# Changing a minibinder at its interface with nitrite reductase

The starting design is a 72-residue minibinder that lays a long loop across bacterial nitrite reductase, with the helix on either side also making contact. Nothing here was tested in an assay: all structures and effects on binding are computed predictions.

Target sequence: MPEKTNTVSLVMRIPAGRVPMDVMKEVCRIVEQYNLEMYLTTQQNLRINNVPEHALETIKARITPYGIAFKAKGLFPLPRVCVGAPHCKMAKIDTARLNENIMNVFADRTNIKEKFKMAIAGCTFGCSGTKYTDIAIEATGAGFNVYAGGKGGVSPRVGTRIQKAITETEVIKVIETLVDFHQKKTSKKQRMYKLLDDPSFPYQKV

Starting design: SFEVEEAKRMIRELNKNVYDPKAAYILSQANQAVAPGNDDYTTPEELKIDVDDLDDEELKYLYYLIIYLLNQ

In silico complex, binder last:
């Protein structure tokens, strides 16, 4: 009986929190069939709990044809993304489209530390948690602002603005520079806020 | 301080034993405390904590949290 079966959790990566209908239907069938639990994570992903360990690969195989990736060590993180245009009247941009453009550049990166996180907001309200995230992008009327070194938790830190009013192309270059810098500095300096104090950090507060 | 160094020692020991369910549970709670959004972590390797990534405030907090969880 299931109570004696080893279980694991499985996390489906959901870009910008936008769940395709065909994916949702298949997940519902799986959850009903195996009597599982669905949980919407605080990172806008879909976590499936109580998966029997022996069924894990079968369940993955049913979901993979829909183009869904699963959370694994070292992947470039999906940013938290606010709803953006057109649903939010404050948003300056379609944040899901910006997220797609960023991920098209970085999706094949490997060896990214698990505590390296990103957030995107379509305005300065920062609803996706941009003030408390390692790398954050906020749209403004003049372009994009980029923040680095924010974090939440028991010792929260507001990110430092390192770019002001730059273009989308420039945002992508900044992300690349920060990721490359983070990877070069070894596992001992995994959090972005500690890297801000490195004399070789490539940006200044602006 | 004693709390900072002892937290590092306890976390390193928990990391070594991450495949033990109790250690994994404690590391899961520790991750939540210092890096919200870790409800996406589902494998033992994802739960390991690099102590050099934490500041003294975080390490002091984890010292008391881990002792509390070990005594449950």
């Amino acid at each position: 009986m299931p109570e004696k079966t080893n279980t694991v959790s499985l996390v489906m990566r959901i870009p910008a929190g936008r769940v395709p209908m065909d994916v949702m239907k298949e997940v519902c069938r799986i959850v009903e069939q195996y009597n599982l639990e669905m949980y919407l994570t605080t990172q806008q992903n879909l976590r499936i709990n109580n998966v029997p360990e022996h069924a894990l690969e079968t369940i993955k195989a049913r979901i993979t044809p829909y183009g869904i990736a699963f959370k694994a060590k070292g992947l470039f993180p999906l940013p938290r993304v606010c709803v953006g245009a057109p649903h939010c009247k404050m948003a300056k941009i379609d944040t899901a489209r910006l997220n797609e453009n960023i991920m098209n550049v970085f999706a094949d990166r490997t060896n990214i530390k698990e505590k390296f996180k990103m957030a995107i907001a379509g305005c300065t309200f920062g609803c996706s948690g941009t003030k408390y995230t390692d790398i954050a992008i906020e749209a403004t009327g003049a372009g994009f602002n980029v923040y680095a070194g924010g974090k939440g938790g028991v010792s929260p830190r507001v990110g430092t603005r390192i770019q002001k009013a730059i273009t989308e192309t420039e945002v992508i270059k900044v992300i690349e520079t920060l990721v490359d810098f983070h990877q070069k500095k070894t596992s001992k300096k995994q959090r972005m806020y500690k890297l801000l104090d490195d004399p070789s950090f490539p940006y200044q507060k602006v | 301080s004693f709390e900072v160094e002892e937290a590092k020692r306890m976390i390193r020991e928990l990391n070594k034993n991450v495949y033990d369910p109790k250690a994994a549970y404690i590391l899961s709670q520790a991750n939540q405390a210092v890096a919200p959004g870790n409800d996406d972590y589902t494998t033992p390797e994802e739960l390991k904590i690099d102590v050099d990534d934490l500041d003294d405030e975080e390490l002091k907090y984890l010292y008391y949290l881990i002792i509390y969880l070990l005594n449950q």

In the binder's loop, Asp39 and Asp40 hydrogen-bond to a polar patch around target Thr41 and Thr42. Further along, binder Asp55 and Glu58 form salt bridges with target Lys151. Each design is made from, and compared with, the best so far, called the parent sequence.

## Design 1: p.Asp39Lys and p.Tyr41Asp

Combining p.Asp39Lys and p.Tyr41Asp greatly weakens predicted binding. In the parent's loop, Asp39 hydrogen-bonds to target Tyr39 and Thr42, while Tyr41 rests against target Lys71. The variant cannot be placed reliably, so disruption of these contacts is only a likely explanation.

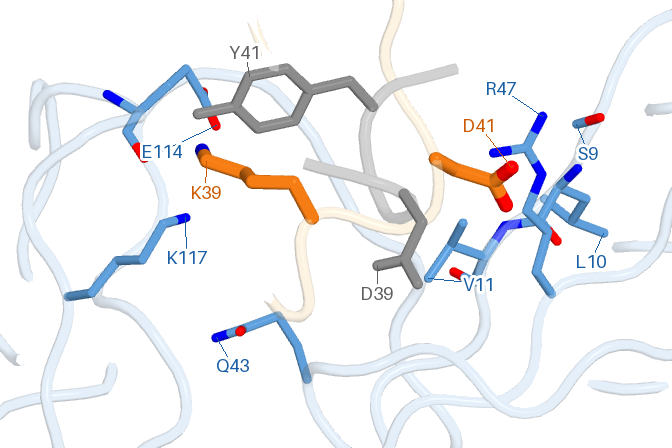
The p.Asp39Lys and p.Tyr41Asp changes, overlaid on the parent's pose near target Gln43, Arg47 and Glu114, with old side chains gray, new ones orange and target residues blue. Dashes in these pictures mark polar contacts in a single prediction; only those that persist from model to model count as bonds in the text.

## Design 2: p.Glu58Met

The binder is modified through p.Glu58Met, and its predicted affinity falls. Glu58, in binder helix 3, pairs with target Lys151 and lies against Ser155. Methionine has similar length but no charge to sustain the salt bridge, which may explain the loss, although its placement is uncertain.

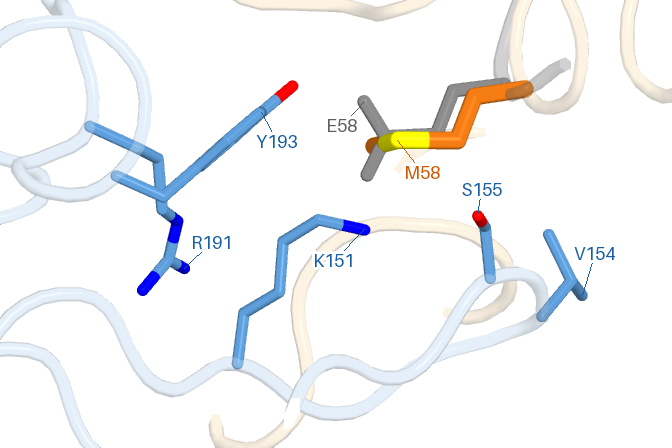
The p.Glu58Met change beside target Lys151 and Ser155.

## Design 3: p.Ala33Thr, p.Glu45Lys and p.Glu58Ser

For p.Ala33Thr, p.Glu45Lys and p.Glu58Ser, the prediction is far worse. In the parent, Ala33 of helix 2 bonds backbone to backbone with target Val154, and loop residue Glu45 has no lasting partner. No dependable pose emerges; losing the Glu58 salt bridge plausibly contributes.

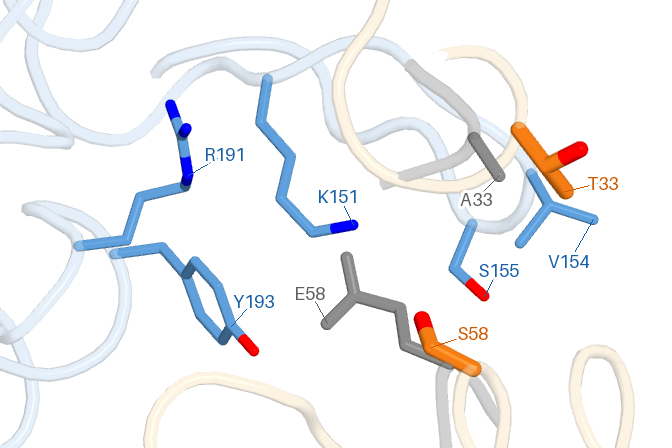
The p.Glu58Ser and p.Ala33Thr changes near target Lys151, Val154 and Ser155.

## Design 4: p.Asn31Gln, p.Glu45Met and p.Asp53Arg

Together, p.Asn31Gln, p.Glu45Met and p.Asp53Arg sharply weaken modelled binding. Binder Asn31, in helix 2, hydrogen-bonds to target Lys115, and the loop's Asp53 sits against target Gln190 and Arg191. An arginine there could be repelled, but the new arrangement is unresolved and no change is isolated.

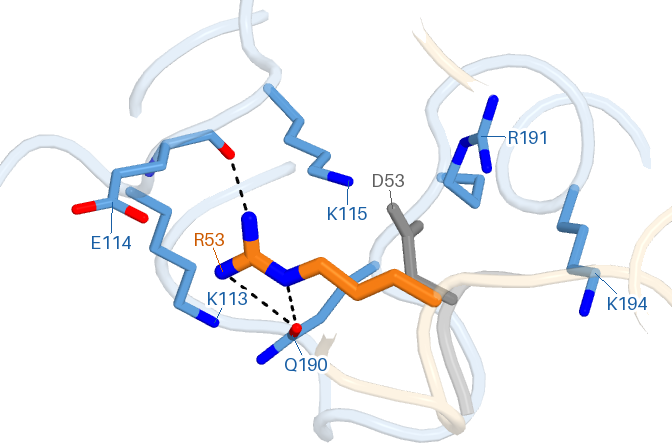
The p.Asp53Arg change near target Gln190, Arg191 and Lys194.

## Design 5: p.Asp39His, p.Asp53Gly and p.Leu54Glu

The loop receives p.Asp39His, p.Asp53Gly and p.Leu54Glu, and computed affinity falls. Two of the binder's hydrogen-bonding aspartates disappear at once, whereas Leu54 reaches target Lys194 through its backbone. The aspartates are the likelier cause, though there is no trustworthy structure to check.

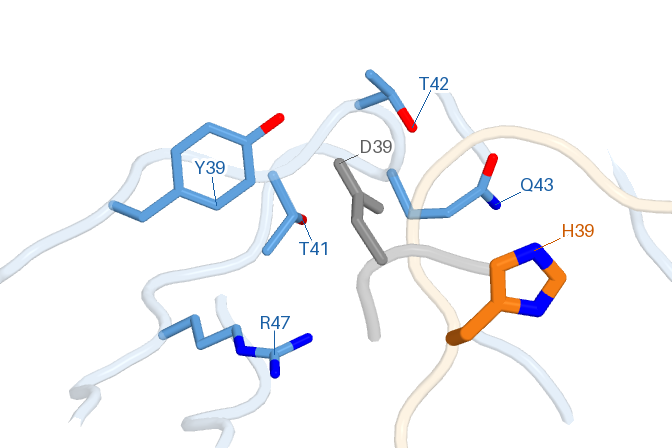
The p.Asp39His change among target Tyr39, Thr41, Thr42 and Arg47.

## Design 6: p.Glu58Ile

For p.Glu58Ile, the predicted result is worse. The pose is again uncertain, but branched isoleucine, like flexible methionine, cannot pair with target Lys151. This suggests that hydrophobic bulk does not replace the charge.

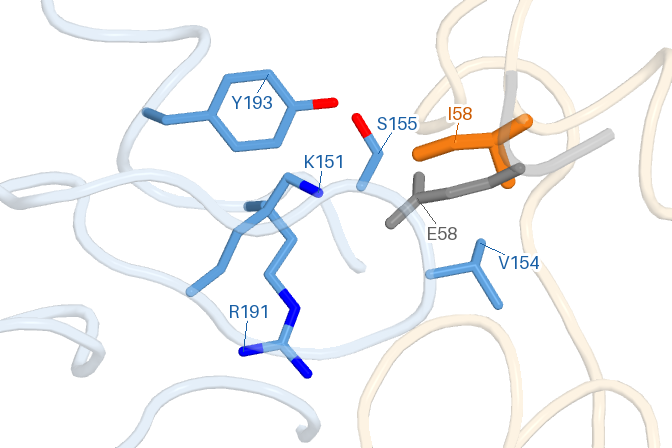
The p.Glu58Ile change beside target Lys151 and Ser155.

## Design 7: p.Ala33Phe and p.Asp53Glu

Pairing p.Ala33Phe with p.Asp53Glu weakens predicted binding. Binder Phe33 keeps the backbone bond to target Val154 and adds packing against it. Binder Glu53 still touches target Gln190 and makes a backbone bond to Lys194, but loses aspartate's contacts with Arg191. The longer acid may fit less well, or the new ring may carry a cost.

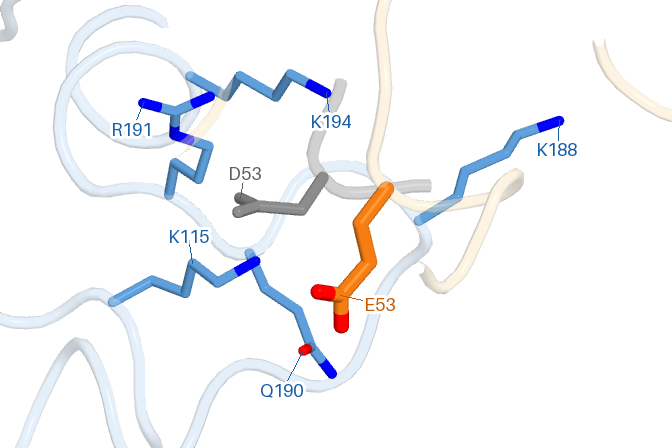
The p.Asp53Glu change near target Gln190, Arg191 and Lys194.

## Design 8: p.Glu46Leu and p.Glu58Arg

The binder is modified through p.Glu46Leu and p.Glu58Arg, and its expected affinity falls steeply. The changes remove the acids that pair with target Lys71 and Lys151, respectively. Arginine may also repel Lys151, though the variant has no well-defined placement.

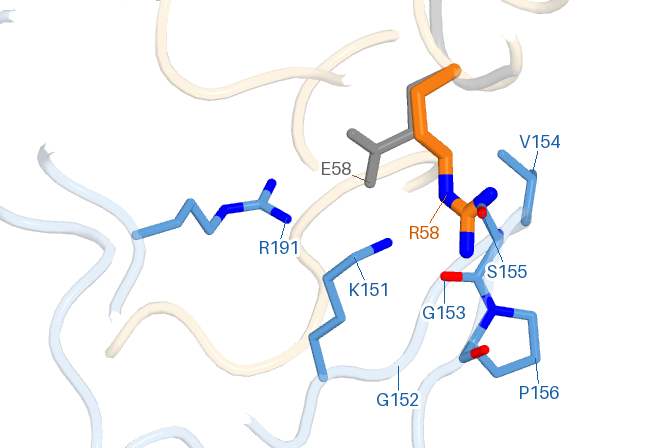
The p.Glu58Arg change, overlaid on the parent's pose near target Lys151, Ser155 and Arg191.

## Design 9: p.Gly37Trp

For p.Gly37Trp, the prediction is better. Glycine in the binder's loop only grazes the target, whereas tryptophan lies against target Thr42, Gln43, Arg80 and Tyr132, and its backbone bonds to Lys117. The broad indole ring probably covers unused surface, outweighing contacts lost at binder Ala35 and Leu54. This design becomes the parent sequence.

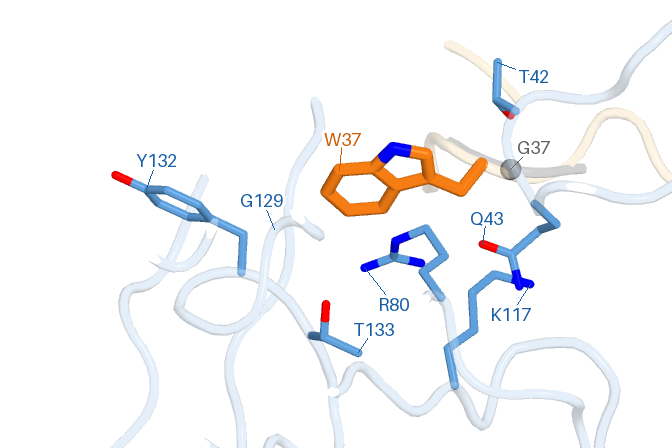
The p.Gly37Trp change among target Thr42, Gln43, Arg80 and Tyr132.

## Design 10: p.Asn31Leu

The change p.Asn31Leu has essentially no effect on predicted binding. In this parent, Asn31 only brushes target Lys115, and leucine does the same, so there seems little to lose or gain. The change is not kept.

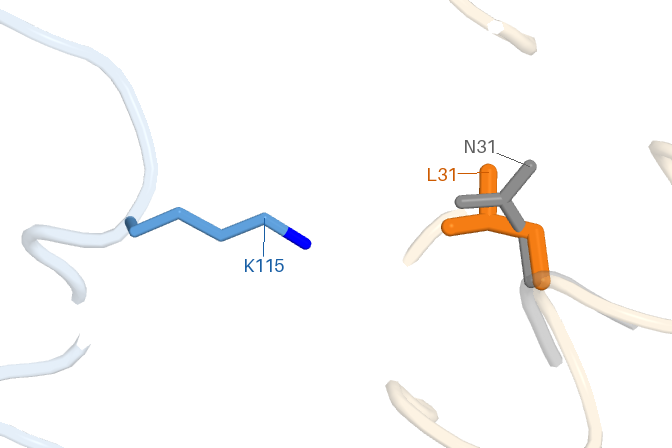
The p.Asn31Leu change beside target Lys115.

## Design 11: p.Thr42Gln and p.Glu57Lys

The binder takes on p.Thr42Gln and p.Glu57Lys, and its computed affinity rises. Its loop threonine simply touches target Ser9. Glutamine bonds backbone to backbone with that serine, extends along target Leu10 and Val11, and hydrogen-bonds to the backbones of Val11 and Lys71. In binder helix 3, Lys57 makes less contact with target Ser155 than glutamate does. Glutamine's reach may explain the gain, but the changes are not separated, and both are carried forward.

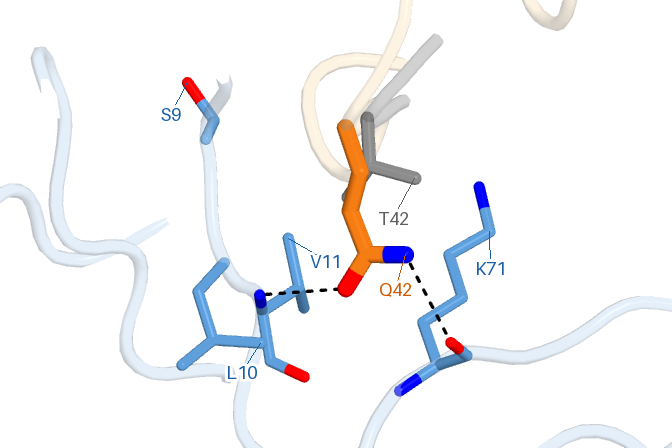
The p.Thr42Gln change alongside target Ser9, Leu10, Val11 and Lys71.

## Design 12: p.Ala35Tyr

For p.Ala35Tyr, the modelled result is better. The loop's alanine scarcely reaches target Arg191, while tyrosine rests against both it and Lys115. Aromatic rings suit the long side chains of basic residues, a plausible source of the gain. Binder Val34 also acquires a backbone bond to target Arg191. Tyr35 joins the parent sequence.

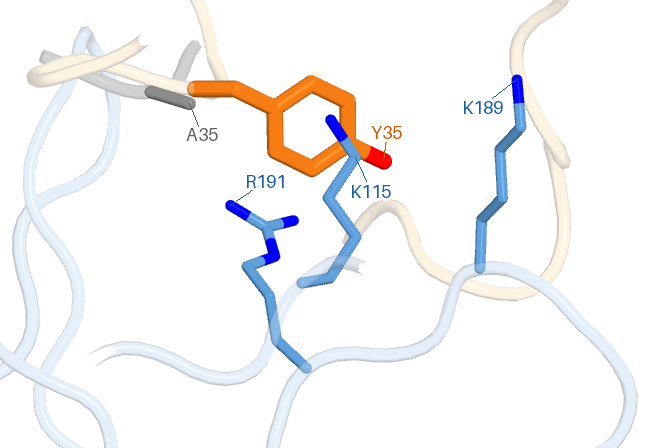
The p.Ala35Tyr change near target Lys115, Lys189 and Arg191.

## Design 13: p.Glu58Lys

The change p.Glu58Lys greatly weakens predicted binding. The parent's Glu58 now bridges to both target Lys151 and Arg191; lysine forfeits both bridges and puts a positive charge near Lys151. Binder Val34 and Tyr35 also lose hold of target Arg191. A need for negative charge fits every replacement tried at binder position 58.

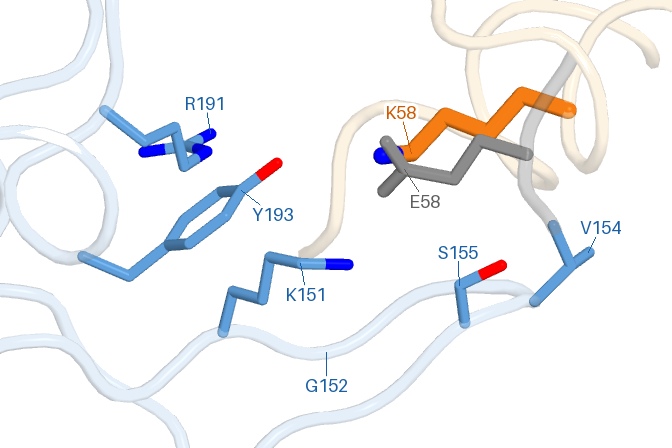
The p.Glu58Lys change near target Lys151, Ser155 and Arg191.

## Design 14: p.Pro36Thr and p.Asp39Pro

The loop is modified through p.Pro36Thr and p.Asp39Pro, and expected affinity falls sharply. Binder Thr36 gains a hydrogen bond to target Lys117 but leaves Gly153. Binder Pro39 loses aspartate's bonds to target Thr41 and Asn45, and binder Trp37 sheds much of its packing. Removing one proline and adding another probably distorts the loop.

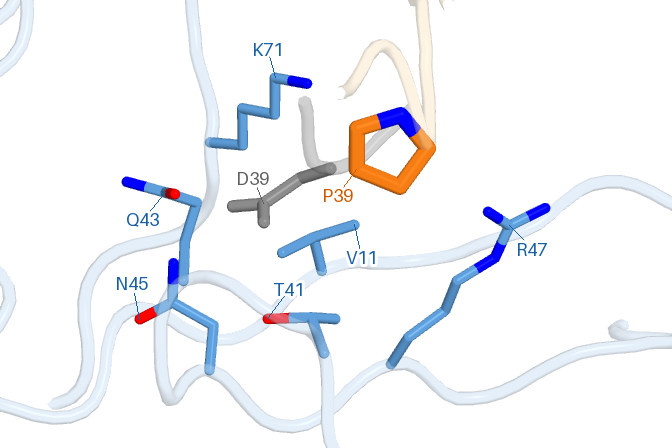
The p.Asp39Pro change near target Thr41, Asn45 and Arg47.

## Design 15: p.Ala33Val, p.Val34Tyr and p.Asp55Val

For p.Ala33Val, p.Val34Tyr and p.Asp55Val, the prediction is far worse. Both helix 2 positions keep their backbone bonds and add contacts, with target Val154 and Lys115 respectively. In the binder's loop, Val55 still touches target Tyr193 but loses the salt bridge to Lys151 and hydrogen bond to Ser155. Those polar losses may dominate, though binder Asp39 also changes partners.

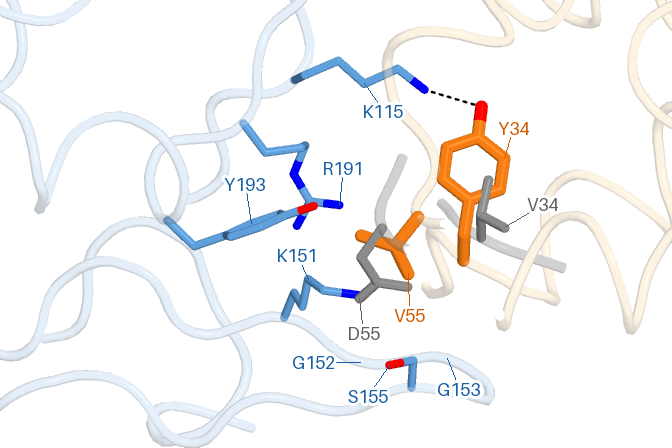
The p.Asp55Val and p.Val34Tyr changes near target Lys115, Lys151, Ser155 and Tyr193.

## Design 16: p.Gln42Arg

The change p.Gln42Arg leaves modelled binding about the same. In this parent, Gln42 only skims target Ser9, so its contacts evidently vary between structures. Arginine approaches the like charge of target Lys115, perhaps offset by a new salt bridge from binder Asp39 to target Lys71. Glutamine stays.

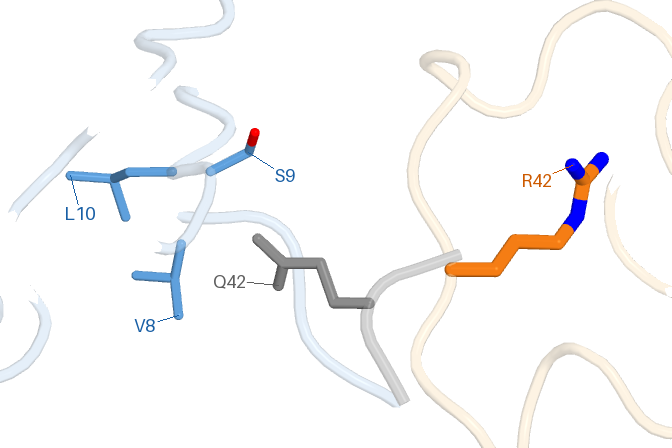
The p.Gln42Arg change beside target Val8, Ser9 and Leu10.

## Design 17: p.Val34Glu and p.Asp40Trp

The binder receives p.Val34Glu and p.Asp40Trp, and its predicted affinity falls. Its Glu34 gains a salt bridge to target Arg191 and a hydrogen bond to Tyr193, but its Trp40 gives up aspartate's salt bridge to target Lys71. The whole binder shifts, so the local gains may come at the expense of the wider fit.

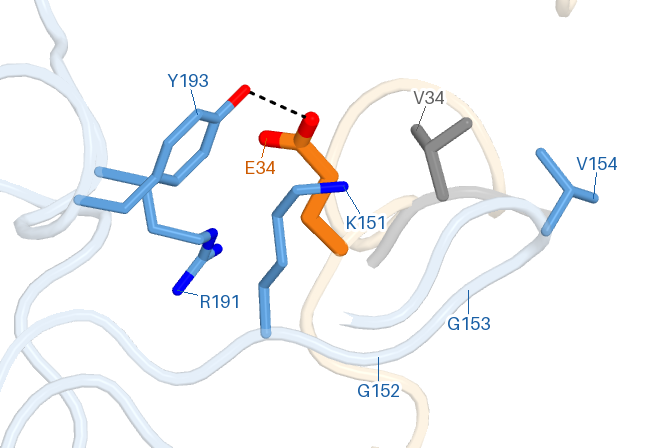
The p.Val34Glu change near target Lys151, Gly152, Arg191 and Tyr193.

## Design 18: p.Tyr19Lys, p.Asn31His and p.Asn38Asp

For p.Tyr19Lys, p.Asn31His and p.Asn38Asp, the computed result is better. Both binder asparagines make only glancing contact. His31 now hydrogen-bonds to target Lys115, and the loop's Asp38 forms salt bridges with target Lys115 and Lys117. Binder position 19 has no consistent contact before or after. Charge pairing is a likely explanation, although no change is tested alone. All three are kept.

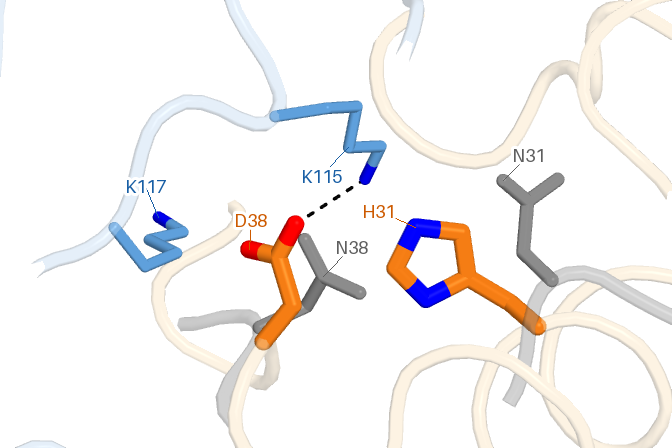
The p.Asn38Asp and p.Asn31His changes beside target Lys115 and Lys117.

## The resulting design

Design 18 is the best overall, with a confidently modelled interface and far better predicted binding than the start. It carries p.Tyr19Lys, p.Asn31His, p.Ala35Tyr, p.Gly37Trp, p.Asn38Asp, p.Thr42Gln and p.Glu57Lys.

Final sequence: SFEVEEAKRMIRELNKNVKDPKAAYILSQAHQAVYPWDDDYQTPEELKIDVDDLDDKELKYLYYLIIYLLNQ

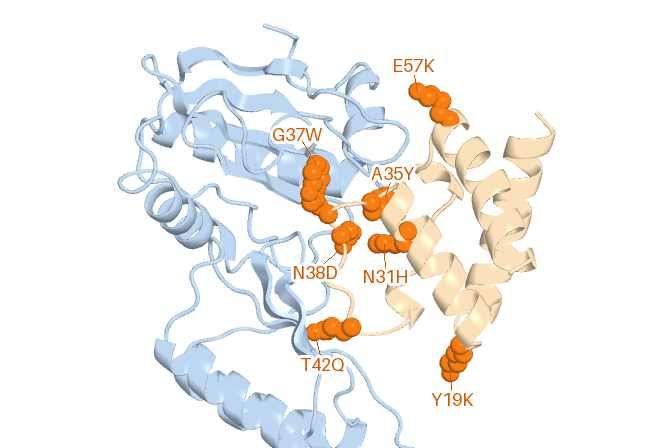
The final complex, with the target pale blue, the binder pale orange and side chains that differ from the start as orange spheres.

## What this target wants from a binder

The predictions favor acidic side chains facing the target's basic and polar patches. The clearest case is binder Glu58, opposite target Lys151 and Arg191. Combined changes also support aspartates at binder positions 39 and 40 by the patch around target Thr41, at 53 by target Arg191, at 55 by target Lys151, and at 38 by target Lys115 and Lys117.

They also favor aromatic rings where small loop residues leave surface uncovered: binder Trp37 and Tyr35 each help as single changes. Hydrogen-bonding side chains at binder positions 31 and 42 have less certain support.

The changes to avoid are hydrophobic or positive replacements for the engaged acids and, probably, moving proline within the loop. In these predictions, extra contacts elsewhere do not make up for losing an established acidic anchor.